User: The target is a DUF35 domain-containing protein from Pseudomonadota: MTNTYDKPLPTIDEYSKGYWALARQHQLSVQVCRHCGHRHFPASPVCPSCLSDVQTWEPVSGRGTLVSWATFHRAYWNAFRDDLPYHVCLIQLDDGPIVVGNFGNGIPDNVKMGMPMKVQFEDVTPDVSLARFVPA

The starting antibody Fv, numbered sequentially along each chain, is: VH: EVQLVQSGAEVKKPGESLKISCKGSGYTSEFYYIGWVRQMPGKGLEWMGIININEGMARYSPSFQGQVTISADKSITTAYLQWSSLKASDTAMYYCARIDYFIGTFRVDLWGQGTLVTVSS VL: DIVMTQTPLSSPVTLGQPASISCRSSQSLRFEQGINLLSWLQQRPGQPPRLLIYEASNRASGVPDRFSGSGAGTDFTLKISRVEAEDVGVYYCMQTFKMPWTFGGGTKVEIK

In silico complex, binder last:
Amino acid sequence: MTNTYDKPLPTIDEYSKGYWALARQHQLSVQVCRHCGHRHFPASPVCPSCLSDVQTWEPVSGRGTLVSWATFHRAYWNAFRDDLPYHVCLIQLDDGPIVVGNFGNGIPDNVKMGMPMKVQFEDVTPDVSLARFVPA
Amino acid sequence: EVQLVQSGAEVKKPGESLKISCKGSGYTSEFYYIGWVRQMPGKGLEWMGIININEGMARYSPSFQGQVTISADKSITTAYLQWSSLKASDTAMYYCARIDYFIGTFRVDLWGQGTLVTVSS
Amino acid sequence: DIVMTQTPLSSPVTLGQPASISCRSSQSLRFEQGINLLSWLQQRPGQPPRLLIYEASNRASGVPDRFSGSGAGTDFTLKISRVEAEDVGVYYCMQTFKMPWTFGGGTKVEIK
């Protein structure tokens, strides 16, 4: 997504600022609970597994496999507004959780479940780099 | 159909133990939570604590830490609230509530019918 | 703990007229992407609480559109555009931003 795009750019908020700092270095990251080790995305005020509020952002490889994808024409989830429009993919990261993202070059012609994917970053402002997923 | 069904009303004396239950049906996601809420007669609502049913880990509001035990039996999708020694001040309505996790946020979207606990000599 | 303050404590309303309930938090409830972690609950007499509004402004399934929520940060409002007899009860705001989660003190809506 670029800043000429008709949807708002994401806000860098308190709980996700570590993610955006790593994204500016073109590193994908996930939130990791310091109490139980659970890894998750997107940011949560507490660990979804053990409810601890001691969590950090850790870089991951950015590689994974495609689980599913869809095209959405309207936003039904406020937490994903910065991803409109609109080919949403679910990626099982090699390093842990399933994440929601967008394809970097639209839906691949050879798209299929289980295909290898990697992250690629789009620098849209000095403060915001967006993670996109492309065939590996 | 999604429901939370609580155990029936209890009349107890001070010093007795008690365990009440909240059974869920028609659920769930990997992150399934039950919270317990107290409502003293004529008063508002107070969070007591919450438990992740699947992990069995409970987190308590500070004023209830050490005063009650919250536990779960994952195999029957049931959460419990337990006192080892009831006090007259424990007389209240106790609700369980389902907490749904969705993409970084929590929503308390379903409530049990309540369990009235009366503690009197 | 985040303190949730509701006003008014009691709101007597003529049938068909609007009601407005305020909730103020001691800290901002603004989370990521402009989402405010504030819910409104209705408790009718003798009944358990029921979710009306989540994330400050989204109506829960089955809630009539005469209920609307607004606000951000520390100041939130629940409005009932035309009060009906079934709307009698106590309304609570609740934050899910920081543990422990906390409720407002409640606002009793009643028909005068």

Reply: All structures and binding outcomes here are computed predictions, and none has been measured.

User: Does heavy R59→V make this a weaker binder?

Reply: Yes, it is predicted to be weaker. Neither version has a reliable placement on the target, so contacts cannot explain why. The starting design remains the baseline.

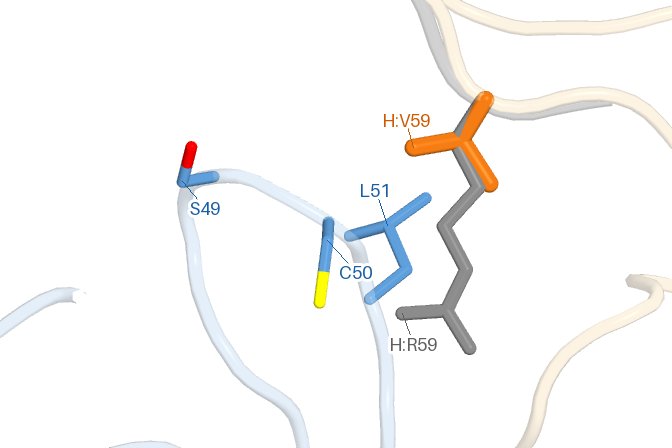
Heavy R59→V overlaid near target S49, C50 and L51, with the old side chain gray, the new one orange and target residues blue. In every panel, a dashed line is a polar contact in that particular model; only those that persist from model to model count as bonds in the text.

User: Verdict on heavy G104→N/light N58→F?

Reply: Detrimental, by prediction. The complex is still too uncertain to interpret, and neither substitution is kept.

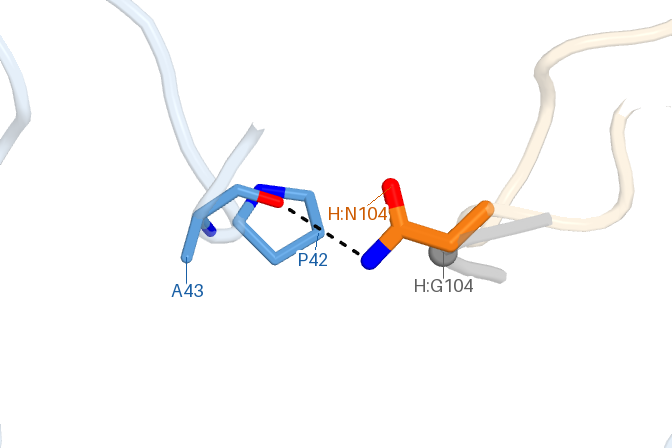
Heavy G104→N overlaid near target P42 and A43.

User: Determine whether binding rises after heavy E55→R.

Reply: Yes, predicted binding rises sharply. A well-defined complex emerges, with heavy R55 in CDR-H2 hydrogen-bonding to target S49. A long, positive hydrogen-bond donor may suit this target loop, which includes acidic D53, better than glutamate does. This becomes the baseline.

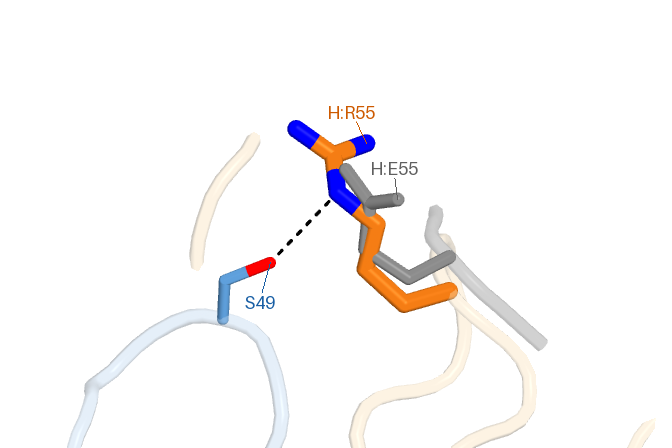
Heavy E55→R beside target S49.

User: Does heavy F31→Y/light F97→Q weaken binding?

Reply: No, modelled binding is stronger, and both carry forward. In CDR-H1, heavy Y31 keeps the packing on target P48 and adds a hydrogen bond to target H38. In CDR-L3, light Q97 still lies against target Y15 but loses a backbone hydrogen bond to it. Elsewhere, heavy G104 and light F31 engage target S44, and heavy F106 reaches target L51, while heavy R59 loses packing on target D53. Neither substitution can be credited alone.

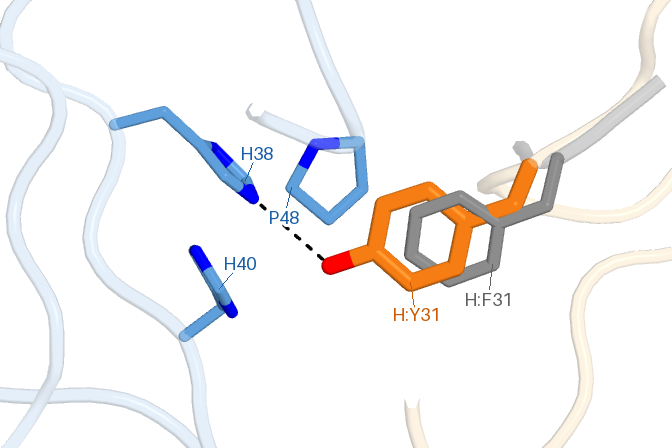
Heavy F31→Y with target H38, H40 and P48.

User: Does heavy Y33→W/light F31→L reduce the hold on the target?

Reply: Yes, the predicted hold is greatly reduced. In the baseline, heavy Y33 hydrogen-bonds to the target's P48 backbone and packs against its P48 and L51, while light F31 touches target Y15, S44 and P45. The variant has no dependable placement. Extra bulk at one site or a lost ring at the other could be responsible.

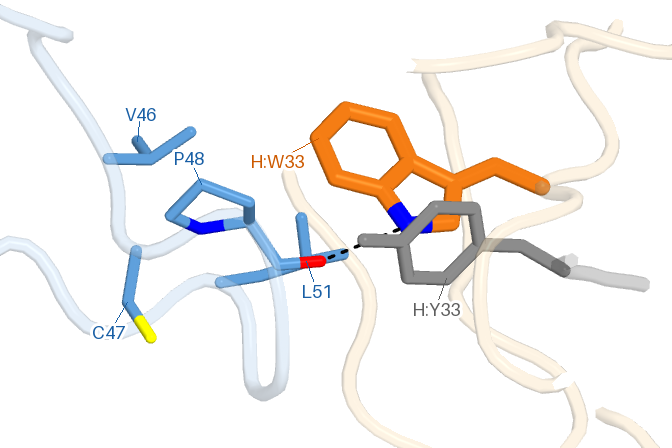
Heavy Y33→W with target V46, C47, P48 and L51.

User: Is heavy Y33→M/light E32→M likely to make the binder stickier?

Reply: No, it is expected to be less sticky. Heavy M33 keeps target L51 but loses both the packing and the hydrogen bond at target P48. Light M32, in CDR-L1, still touches target Y15 and S16 but lacks glutamate's hydrogen bonds to them. Lost polar contacts on either chain may explain the decline.

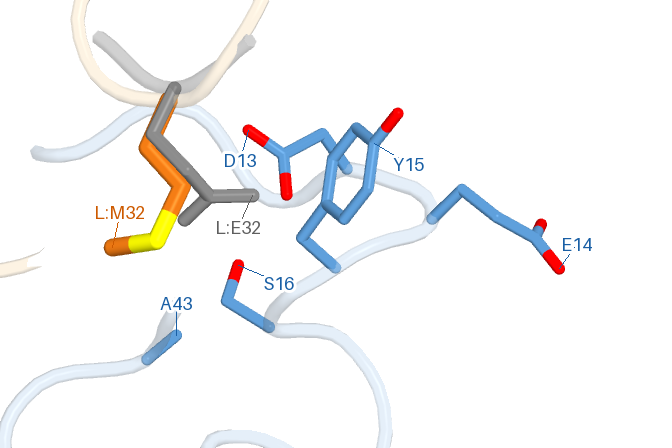
Light E32→M with target D13, Y15, S16 and A43.

User: Can you tell me whether light E32→F alone makes a weaker binder?

Reply: Yes, a weaker one in the prediction. Phenylalanine removes a negative charge near target D13 and reaches target Y19, W20 and F41. However, the hydrogen bonds to target Y15 and S16 vanish, and neighboring light Q33 loses bonds too. That network seems worth more than the added hydrophobic contact.

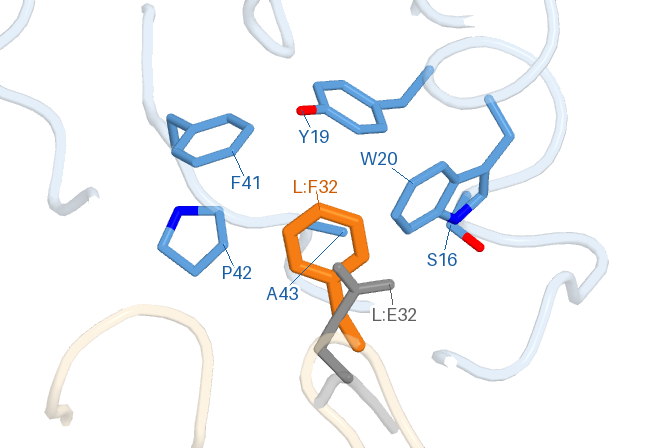
Light E32→F overlaid near target S16, Y19, W20 and F41.

User: Verdict on heavy Y101→I?

Reply: Strongly detrimental, as computed. Heavy Y101 in CDR-H3 rests against target S44 and P48, and with isoleucine no clear binding arrangement emerges. A short, branched side chain probably cannot replace the broad ring.

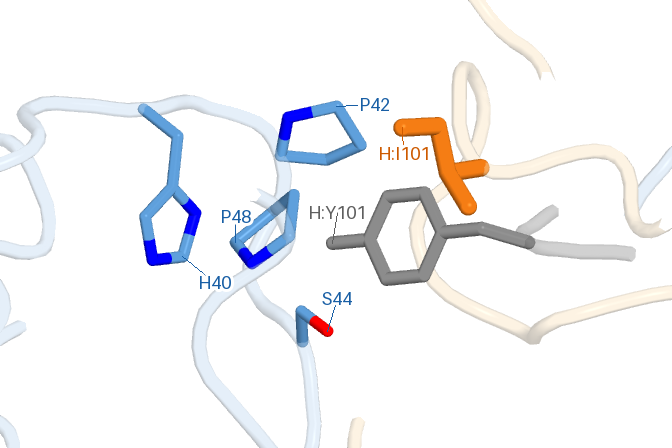
Heavy Y101→I with target H40, P42, S44 and P48.

User: Determine whether binding rises after heavy Y101→H/light E32→A.

Reply: No, predicted binding falls steeply, and the placement becomes uncertain. Histidine offers target S44 and P48 a smaller, more polar ring, while alanine cannot make glutamate's side-chain hydrogen bonds. Either could contribute.

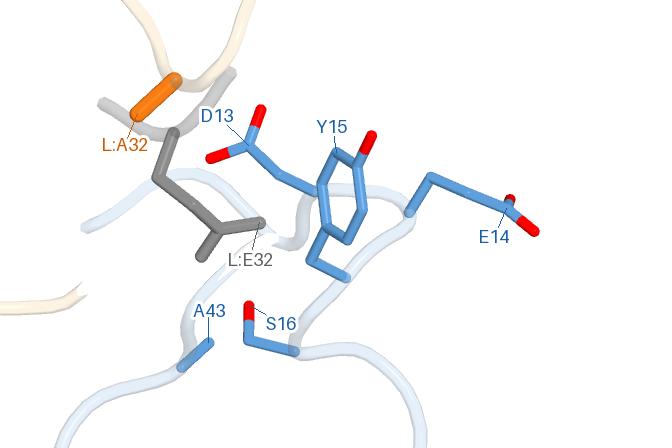
Light E32→A, laid onto the baseline complex, near target D13, Y15 and S16.

User: Does heavy Y31→H/N52→Y make this a weaker binder?

Reply: Yes, it is predicted to be much weaker, with no reliable complex. In the baseline, heavy Y31 bonds to target H38, and heavy N52 in CDR-H2 bonds to the backbone of target P48 and S49. Tyrosine may be too bulky to replace that asparagine, though its effect is not isolated.

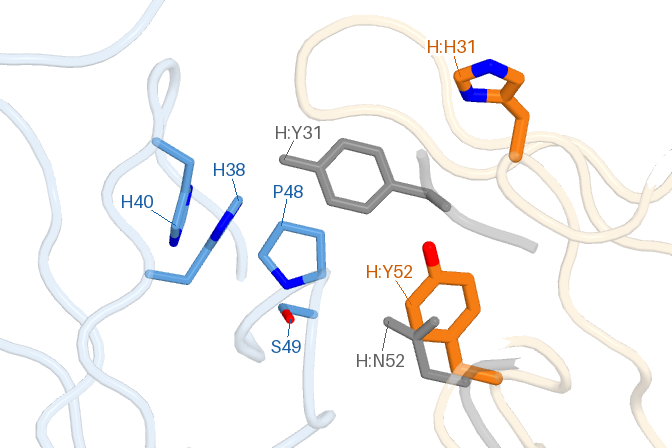
Heavy Y31→H/N52→Y with target H38, H40, P48 and S49.

User: Does heavy N52→R/light F31→I loosen the hold?

Reply: Yes, the modelled hold is far looser. Heavy R52 preserves the bonds to the target's P48 and S49 backbone, but light I31 loses the ring's contacts with target Y15, S44 and P45. The binder shifts, and heavy Y31 and G104 lose their hydrogen bonds. Preserving local bonds appears insufficient when the wider fit changes.

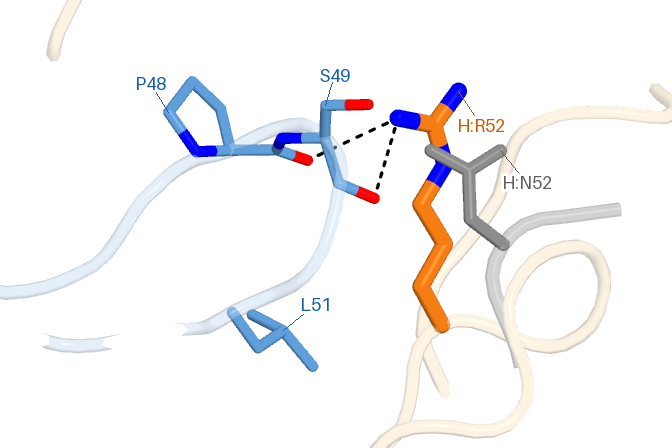
Heavy N52→R with target P48, S49 and L51.

User: Is light Q33→L likely to make the binder stickier?

Reply: No, it is expected to be far less sticky. Light Q33 in CDR-L1 lies against target P10 and hydrogen-bonds to target D13 and the target's T11 backbone. Leucine makes no lasting contact, and the binder moves. Glutamine's amide probably anchors this edge of the interface.

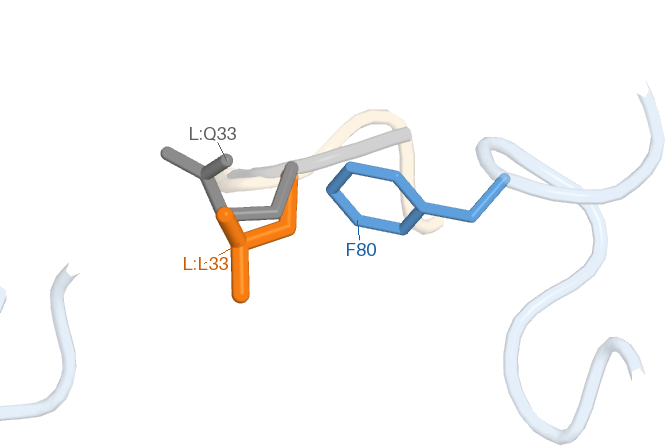
Light Q33→L overlaid, with target F80 shown.

User: Can you tell me whether heavy M57→V/I103→M weakens binding?

Reply: It is predicted to be stronger, in fact, and both join the baseline. Heavy V57 in CDR-H2 keeps methionine's contact with target C50. In CDR-H3, heavy I103 only grazes target P42, whereas the longer, flexible M103 settles against target P42 and V100. Light M99 loses target L51. The added reach may help, but the two substitutions are not separated.

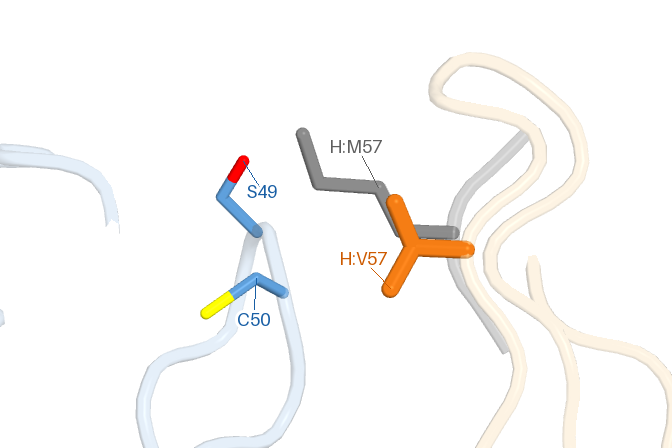
Heavy M57→V with target S49 and C50.

User: Verdict on heavy V57→P?

Reply: Detrimental in the prediction. The contact with target C50 disappears, as does the salt bridge between heavy R59 and target D53. Proline's constrained backbone may reshape this part of CDR-H2.

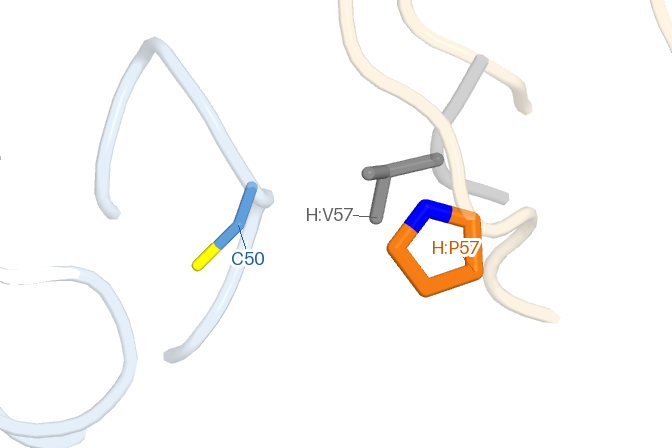
Heavy V57→P beside target C50.

User: Determine whether binding rises after heavy Y31→Q.

Reply: No, computed binding stays about flat, and the baseline keeps tyrosine. Glutamine gives up the contacts with target H38 and P48, and heavy M103 loses target V100, while light M99 regains target L51. The lost contacts may be dispensable or offset, which cautions against crediting them for the earlier gains.

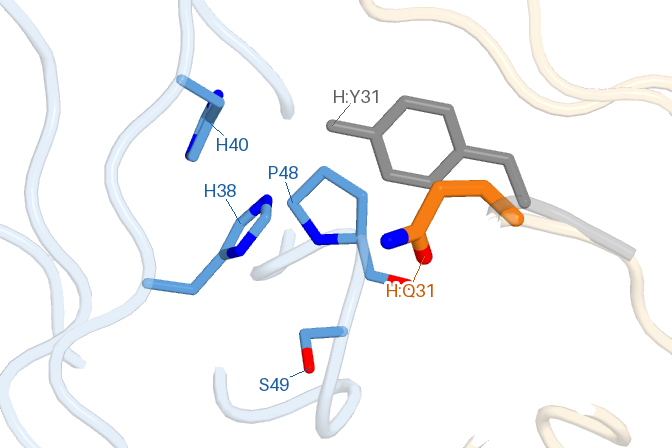
Heavy Y31→Q with target H38, H40, P48 and S49.

User: Does heavy N52→S/F106→Q make this a weaker binder?

Reply: Yes, far weaker by prediction, with no trustworthy placement. Serine may be too short for asparagine's bonds to target P48 and S49, and glutamine replaces a CDR-H3 ring that covers hydrophobic target V46 and L51. Either loss could matter.

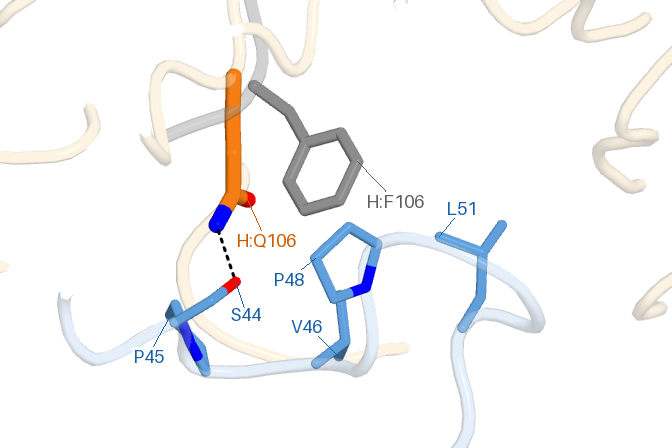
Heavy F106→Q with target P45, V46, P48 and L51.

User: Does heavy G104→I/light F31→Q reduce the hold?

Reply: Yes, the predicted hold drops greatly, leaving the complex ill-defined. Heavy G104 bonds through its backbone to target S44, a close approach that isoleucine might obstruct. Light Q31 also lacks the ring that meets target Y15, S44 and P45. Their separate effects are unknown.

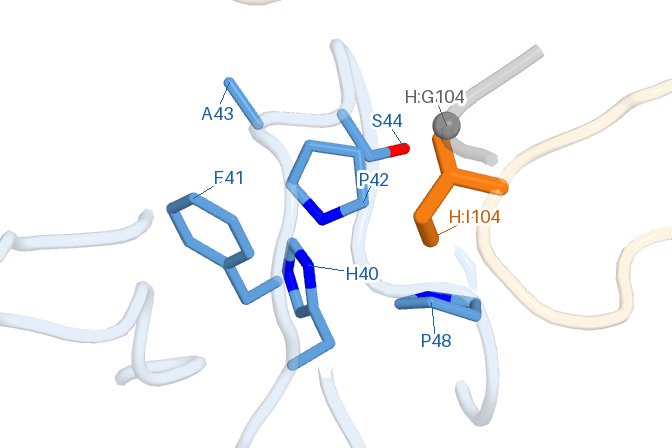
Heavy G104→I with target H40, P42, A43 and S44.

User: Which design comes out best overall?

Reply: The one carrying heavy F31→Y/E55→R/M57→V/I103→M and light F97→Q. It has a confidently modelled interface and is predicted to bind far better than the start.

Its sequence is: VH: EVQLVQSGAEVKKPGESLKISCKGSGYTSEYYYIGWVRQMPGKGLEWMGIININRGVARYSPSFQGQVTISADKSITTAYLQWSSLKASDTAMYYCARIDYFMGTFRVDLWGQGTLVTVSS VL: DIVMTQTPLSSPVTLGQPASISCRSSQSLRFEQGINLLSWLQQRPGQPPRLLIYEASNRASGVPDRFSGSGAGTDFTLKISRVEAEDVGVYYCMQTQKMPWTFGGGTKVEIK

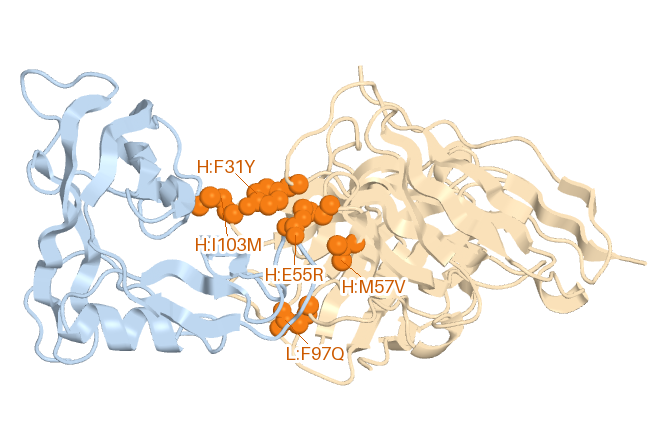
The whole final complex, target pale blue and binder pale orange, with side chains that differ from the start as orange spheres.

User: What does this target want from a binder?

Reply: The predictions favor hydrogen bonds and aromatic packing along two target loop segments. Against target P42 to D53, the clearest preferences are arginine over glutamate at heavy 55 and tyrosine over isoleucine at heavy 101. Paired substitutions suggest, less certainly, keeping the rings of heavy Y33, heavy F106 and light F31, the compact amide of heavy N52, tiny heavy G104, and hydrophobic heavy V57 and M103. Heavy R59 supplies a salt bridge to target D53, while heavy 31 tolerates either tyrosine or glutamine.

Against target P10 to S16, the predictions favor polar light E32 and Q33, even with acidic target D13 nearby. They disfavor hydrophobic replacements there, proline at heavy 57, and trading the central aromatic rings for smaller side chains.